User: The target is a Streptomyces YbaB/EbfC DNA-binding family protein: MTTPYDDEIDDLLRDYQDQRARLGDLQRSINEVAVTVTASRQVVRVTVGPQGQLLSVEFPTGAYRRLTPAELAEVLMTTFGQARDEAIAEVASMVAGGLPEGLDAEELLRGKADLTGILPEDPRMPATVRSYVETGRPARAEDSHDE

The starting binder is a nanobody: QVQLQESGGGLVAAGGSLRLSCAASGNTFSLLLRGWYRQAPGKERELVASIRISGKTNYADSVKGRFTISRDNAKNTVYLAMASLKPEDTAVYYCAAARQIVIIDGIPLESGFDYWGQGTQVTVSS

In silico complex, binder last:
């Protein structure tokens, strides 16, 4: 015999578990995003991930040899920008249905990407590492301190 | 693993319309790009239309204005609405899907598609 409270609690728990599973599926799908853009004449090919991070640079042909280093750098940065913009747009499309009315997923992701300057840490810890995991990125150390 | 199944092909008179469907099953999350290719007898397979998860589309010049690609993410299905059909549109139509977008000059590369259907015949009689 169950009471009304037992049924309500069970329903709420099931709803929570369903939402948690959907968020996990979404995160896995976002983590799989990769956008590859190849520059004209196949001078360079760039792949970026879901946060706009550079995953790889390839030279599909020998065409890069006809460019000066400055020209090659310019083409690379342009190609990277194109791939980054497309990757952000694809992730924004995946998350758009979950946002409150009035929020723009692409603009939110771009603001998040701007904040992720946290990733490039100073290697103040070369010493090594800071332990690979050290926590000092800075750190979060105390809250998720694990070495 | 993803399986793609086309449907909706058949025989139609010139000037007529047809709607192809491509249902995806299996692990269909993160199919960023869906597309339709066609292969007429004696010709190489060619891209007809593609649609990204963002909704951005691309069409071959020979079908612009007559064909429309769309997707229904809830049903994991992509459609190709073909209107004003010509005998030259006679071909086997294949749907394809990719988890990555590989692009040259704004156009998806055929080798970037990971999954392919078995094809459905469209025949346009005059």
């Amino acid at each position: 015999m169950t009471t009304p409270y037992d049924d309500e609690i069970d329903d709420l728990l099931r709803d929570y578990q369903d939402q948690r599973a959907r968020l996990g599926d979404l995160q896995r799908s976002i983590n799989e995003v990769a956008v590859t853009v190849t520059a004209s004449r196949q001078v360079v090919r760039v792949t970026v991930g879901p946060q706009g991070q550079l995953l790889s640079v390839e030279f599909p042909t020998g065409a890069y040899r006809r460019l000066t280093p400055a020209e090659l750098a310019e083409v690379l940065m342009t190609t990277f920008g194109q791939a980054r913009d497309e990757a952000i747009a694809e992730v924004a499309s995946m998350v758009a249905g979950g946002l409150p009315e009035g929020l723009d997923a692409e603009e939110l992701l771009r603001g998040k990407a701007d904040l992720t300057g946290i990733l490039p840490e100073d290697p103040r810890m070369p010493a090594t590492v800071r332990s690979y995991v050290e926590t000092g990125r800075p750190a979060r150390a105390e809250d998720s301190h694990d070495e | 693993q993803v399986q793609l199944q086309e449907s909706g092909g058949g025989l139609v008179a010139a000037g007529g319309s047809l709607r192809l469907s491509c249902a995806a099953s299996g692990n269909t999350f993160s199919l960023l790009l869906r597309g339709w290719y066609r292969q007429a007898p004696g010709k190489e397979r060619e891209l007809v239309a593609s649609i990204r998860i963002s909704g951005k589309t691309n069409y071959a010049d020979s079908v612009k204005g007559r064909f429309t690609i769309s997707r229904d993410n809830a049903k994991n299905t992509v459609y190709l609405a073909m209107a004003s059909l010509k005998p030259e549109d006679t071909a086997v139509y294949y749907c394809a899907a990719a988890r990555q977008i590989v692009i040259i000059d704004g156009i998806p590369l055929e080798s970037g598609f990971d999954y392919w259907g078995q094809g459905t015949q469209v025949t346009v009689s005059s």

Where does it sit?

Expert: Its CDR3 pairs backbone to backbone with a target strand at T36 and T38. CDR2 meets the target helix carrying E86 and E90, and CDR1 the helix carrying D25 and S29. Numbering is sequential along each chain, with no antibody scheme. All structures and binding effects here are computed, not measured.

User: Does I53->A + I101->L weaken or strengthen the binder's grip?

Expert: It is predicted to weaken it. In the parent, CDR2's I53 only grazes the target, while CDR3's I101 pairs with target T36 and rests against E90. The mutant has no reliable pose to show which mutation matters, and the parent stays.

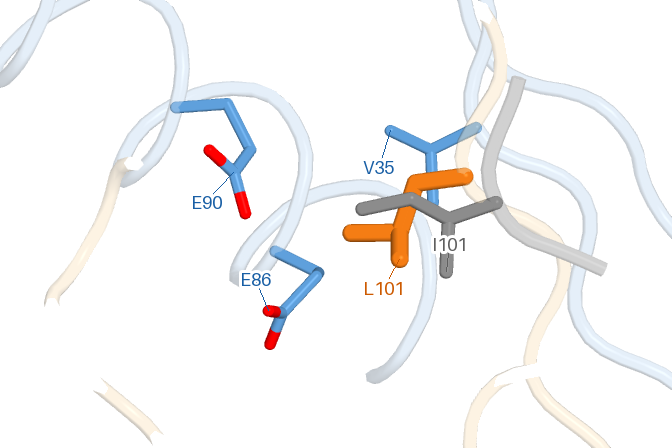
I101->L near target V35, E86 and E90, with the old side chain gray, the new one orange and target residues blue. In every panel, a dashed line is a polar contact in that particular model; some don't hold up in repeat predictions, and the text doesn't count them.

User: Is S30->T + I103->A worth synthesizing for tighter binding?

Expert: No, it is expected to bind far worse. CDR1's S30 just brushes target E32, but CDR3's I103 pairs with the strand and leans on target E86. Alanine may remove useful packing, though the mutant cannot be placed with confidence.

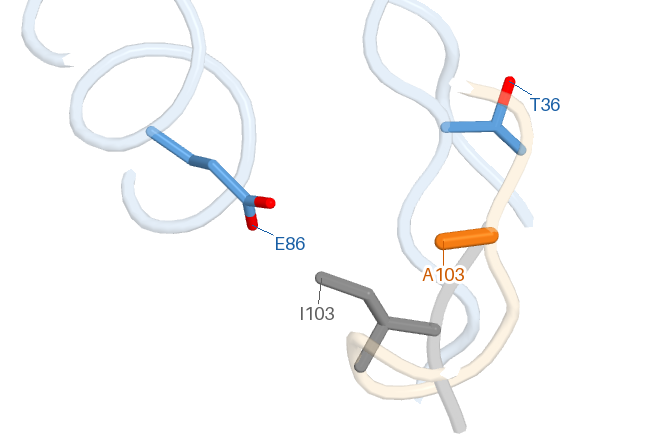
I103->A near target T36 and E86.

User: What's the binding outcome of I53->Y + N58->Y?

Expert: A predicted improvement, making this the parent. Where I53 hardly reached the helix, Y53 lies against target S93 and M94, although binder F29 loses target D25. Position 58, also in CDR2, makes no lasting contact either way. The ring at 53 is the likelier cause, but neither mutation is tested alone.

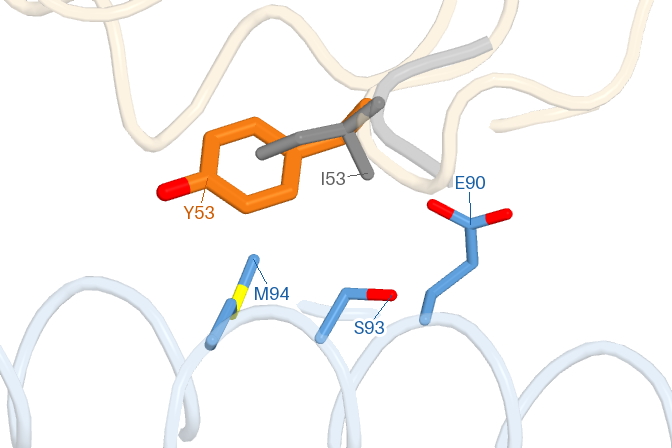
I53->Y near target E90, S93 and M94.

User: Would you expect Y53->R + D105->E to destabilise the complex?

Expert: Yes, the modelled complex is less stable. R53 keeps target M94 but loses S93. In CDR3, the longer E105 touches target S40 without the hydrogen bond D105 makes. Either loss could contribute.

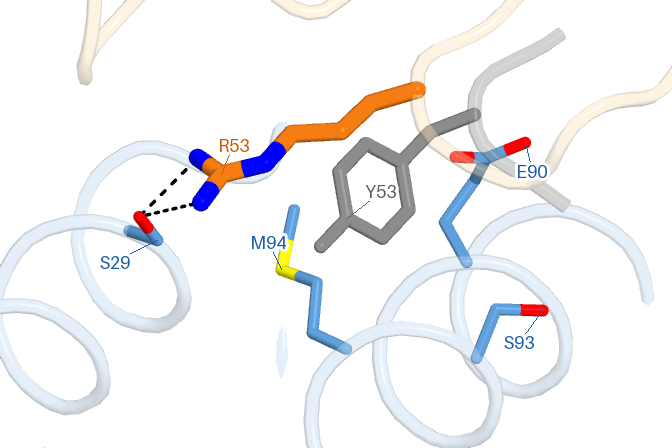
Y53->R near target S29, E90, S93 and M94.

User: Would S54->Y + Q100->Y be worth keeping?

Expert: No, predicted binding declines sharply. CDR2's S54 hydrogen-bonds to target E90, and CDR3's Q100 sits against target A34. Bulky rings may crowd these spots, but no dependable pose confirms that.

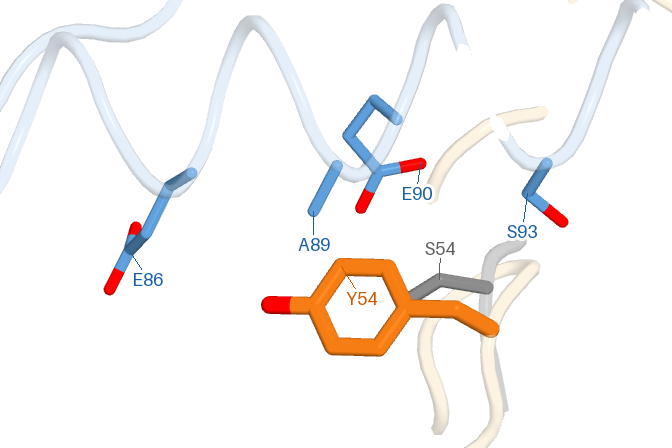
S54->Y near target E86, A89, E90 and S93.

User: Tighter or looser after I103->L?

Expert: Tighter, as modelled, so this becomes the parent. Leucine keeps the backbone bonds to target T36 and T38 but loses isoleucine's contact with V37. In CDR1, N27 gains target D25 and S29, and F29 gains target R22. The local contacts don't explain the gain; the binder may settle differently.

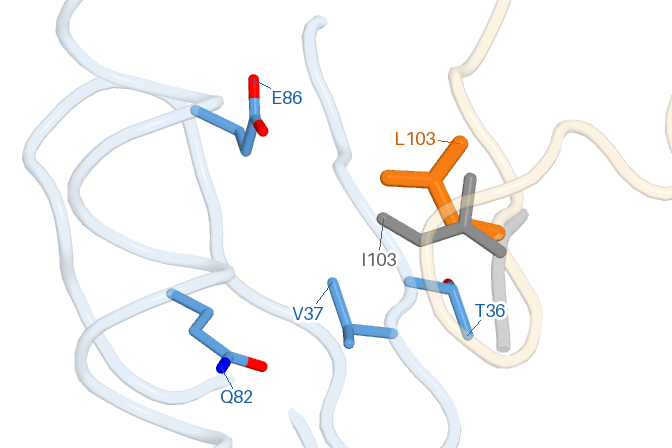
I103->L near target T36, V37, Q82 and E86.

User: Does F29->I + Y53->M strengthen or weaken the grip?

Expert: It weakens the predicted grip. Binder F29 spans target R22, D25, L26 and G98, whereas isoleucine reaches only D25. M53 keeps target E90 and M94 but loses S93. Binder N27 also lets go, while S30 and L103 gain contacts. The rings probably cover these helices better.

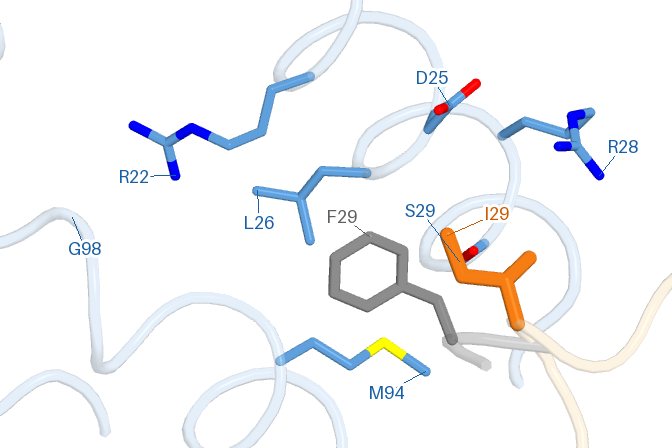
F29->I near target R22, D25, L26, R28, S29, M94 and G98.

User: Is Y53->I + D105->L worth making?

Expert: No, computed binding is far worse, with no trustworthy pose. The mutant removes the ring lying on target S93 and M94, and leucine cannot reproduce D105's side-chain hydrogen bond to target S40. Both plausibly matter.

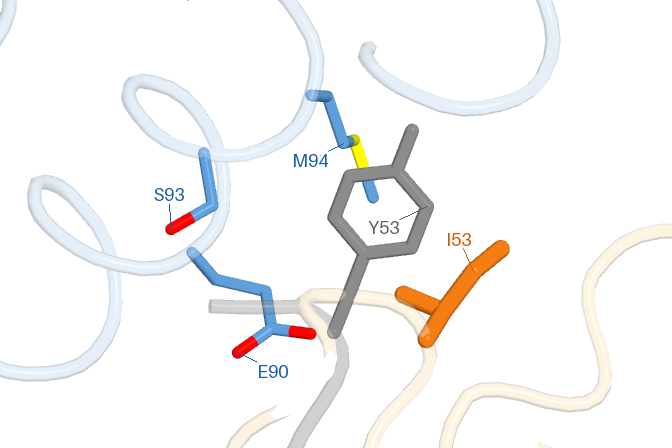
Y53->I near target E90, S93 and M94.

User: What does Y53->N + R99->P do to binding?

Expert: A large reduction is predicted. N53 only skims the helix that tyrosine covers, CDR3 loses R99's salt bridge to target E32, and CDR1 sheds contacts too. Proline might also distort the loop, but these effects cannot be separated.

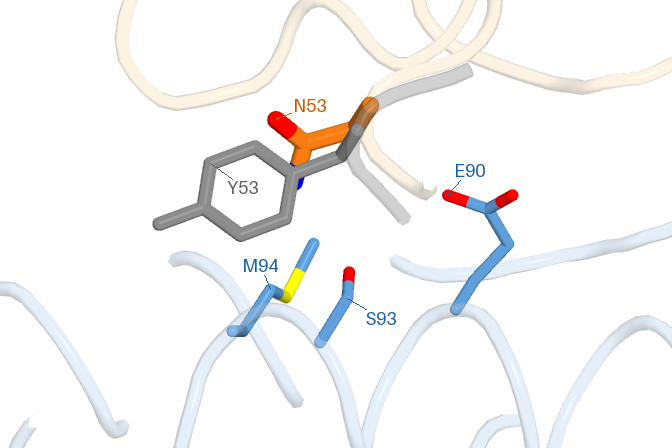
Y53->N near target E90, S93 and M94.

User: Would I101->L + L103->Y destabilise the complex?

Expert: Yes, severely, in the prediction. Both parent residues pair with the target strand, and I101 also nestles against target V35 and E86's helix at E90. The new shapes may disturb that pairing, though the mutant's placement is too uncertain to tell.

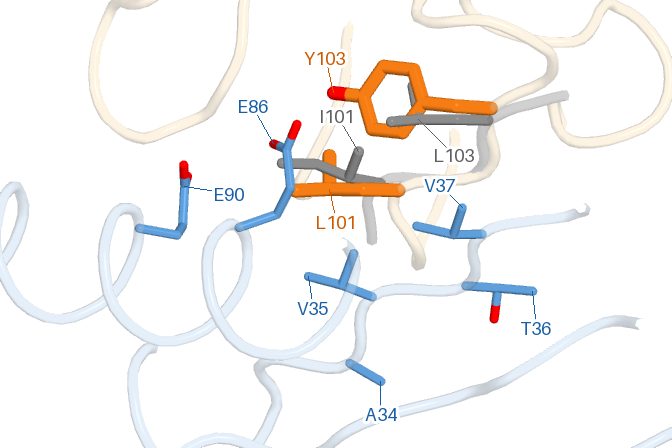
I101->L + L103->Y near target A34, V35, T36, V37, E86 and E90.

User: If F29->R were adopted, would it be worth keeping?

Expert: No, modelled binding declines. Arginine leaves phenylalanine's patch and forms a salt bridge with target E32, while binder R99 loses its own. It also sits near the target's positive R28. Trading one bridge for another probably cannot offset repulsion and lost packing.

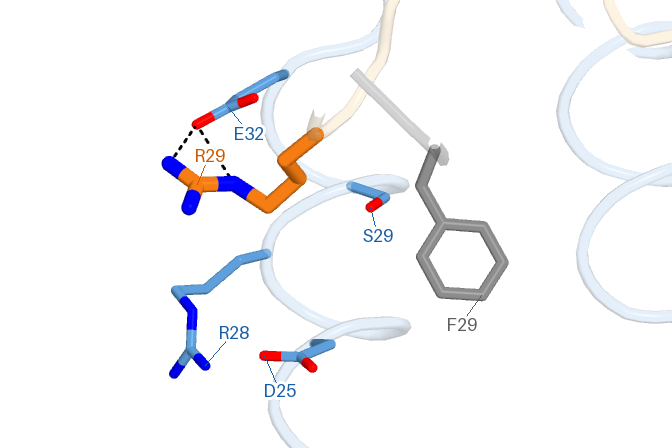
F29->R near target D25, R28, S29 and E32, with the old binder laid onto the new pose.

User: Tighter or looser after R52->T + V102->D?

Expert: Tighter by prediction, and this is the new parent. In CDR2, T52 trades arginine's salt bridge with target E86 for a hydrogen bond to E90. In CDR3, D102 keeps valine's contact with target T36 and adds a salt bridge to R45. Either new polar pairing could be responsible.

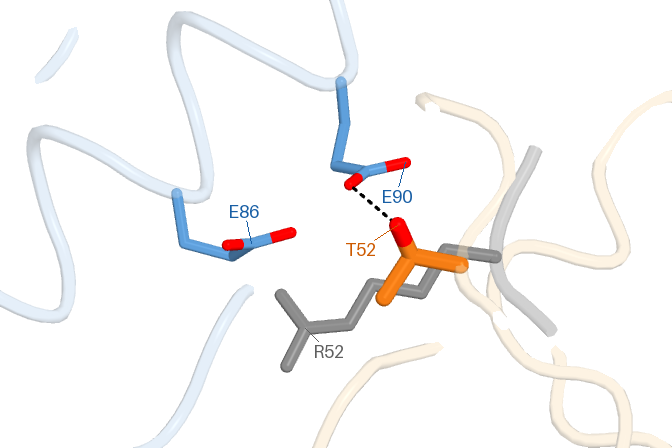
R52->T near target E86 and E90.

User: Does I101->T weaken or strengthen the grip?

Expert: It greatly weakens the computed grip. Threonine keeps the strand pairing and target V35, but hydrogen-bonds to target E90 where isoleucine packs. Binder T52, Y53 and S54 each lose a bond to E90, with T52 and S54 turning to target E86. The new hydroxyl seems to compete with CDR2.

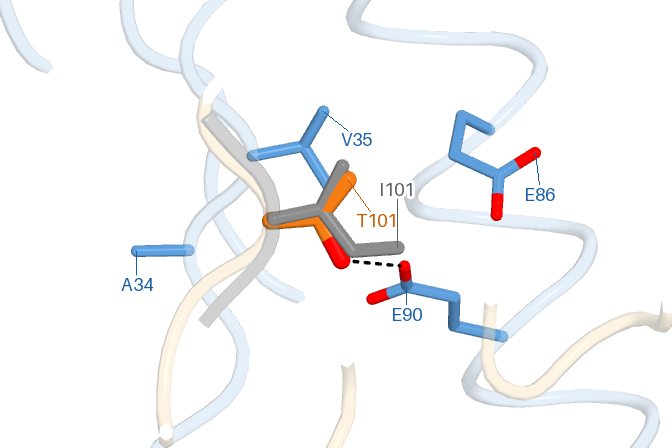
I101->T near target A34, V35, E86 and E90.

User: Is S30->Y + S54->I worth synthesizing?

Expert: No, it is expected to bind much worse. Y30 reaches target L26, S29 and M94, more than serine does, but I54 loses the side-chain hydrogen bond to target E90 while keeping the backbone one. The lost hydroxyl may outweigh the added packing, or Y30 may itself fit poorly.

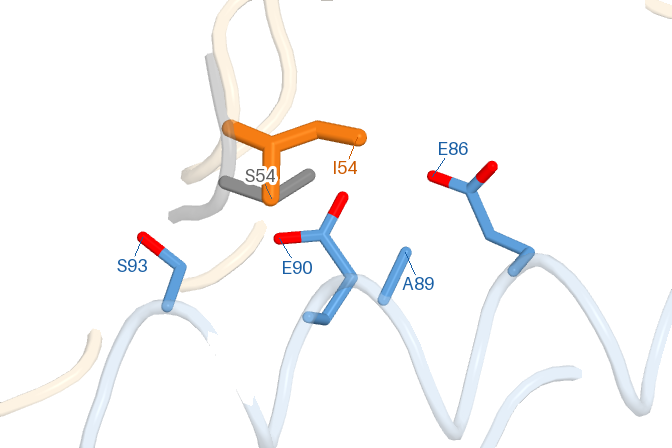
S54->I near target E86, A89, E90 and S93.

User: What's the outcome of T52->R + Y53->R?

Expert: A large drop in predicted binding. R52 regains the salt bridge to target E86, but both positions lose their hydrogen bonds to E90, and R53 loses target S93. Positive charge apparently cannot replace a close fit on this acidic helix.

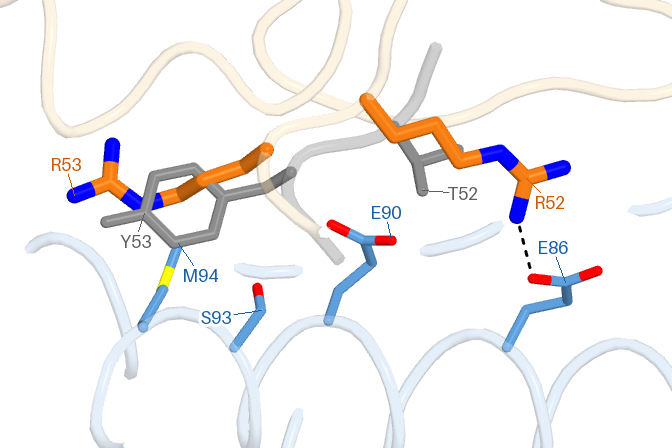
T52->R + Y53->R near target E86, E90, S93 and M94.

User: Would you expect S54->W + K56->N to destabilise the complex?

Expert: Yes, strong destabilisation is predicted. Tryptophan replaces the small serine bonded to target E90, and asparagine removes the charge that pairs CDR2's K56 with target E86. No credible pose emerges, so crowding and the lost bridge are only possible causes.

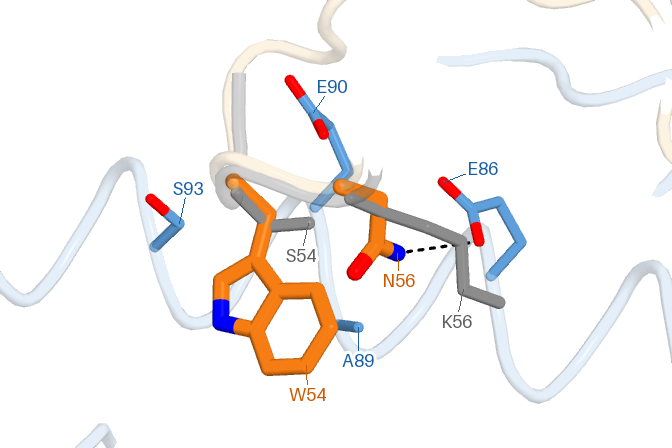
S54->W + K56->N near target E86, A89, E90 and S93.

User: Which design is best overall?

Expert: The one carrying R52->T + I53->Y + N58->Y + V102->D + I103->L, with a confidently modelled interface and far better predicted binding than the start: QVQLQESGGGLVAAGGSLRLSCAASGNTFSLLLRGWYRQAPGKERELVASITYSGKTYYADSVKGRFTISRDNAKNTVYLAMASLKPEDTAVYYCAAARQIDLIDGIPLESGFDYWGQGTQVTVSS

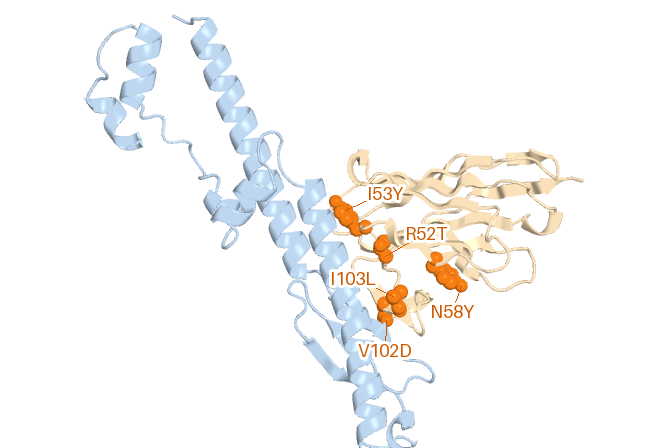
The final complex, with the target pale blue, the binder pale orange and side chains that differ from the start as orange spheres.

User: What does this target want from a binder?

Expert: The predictions favor a CDR3 whose positions 101, 103 and 105 pair with the target strand from A34 to T38. Single mutations support nonpolar isoleucine over threonine at 101 and leucine over isoleucine at 103. Around them, binder R99, D102 and D105 meet target E32, R45 and S40, respectively.

On the helices, they favor aromatic rings at binder 29 and 53, small hydroxyl side chains at 52 and 54 for target E90, and lysine at 56 for target E86, though much of this rests on paired mutations. They argue against bulk at 54, arginine at 29 or 53, and a polar group at 101 that could draw target E90 away from CDR2.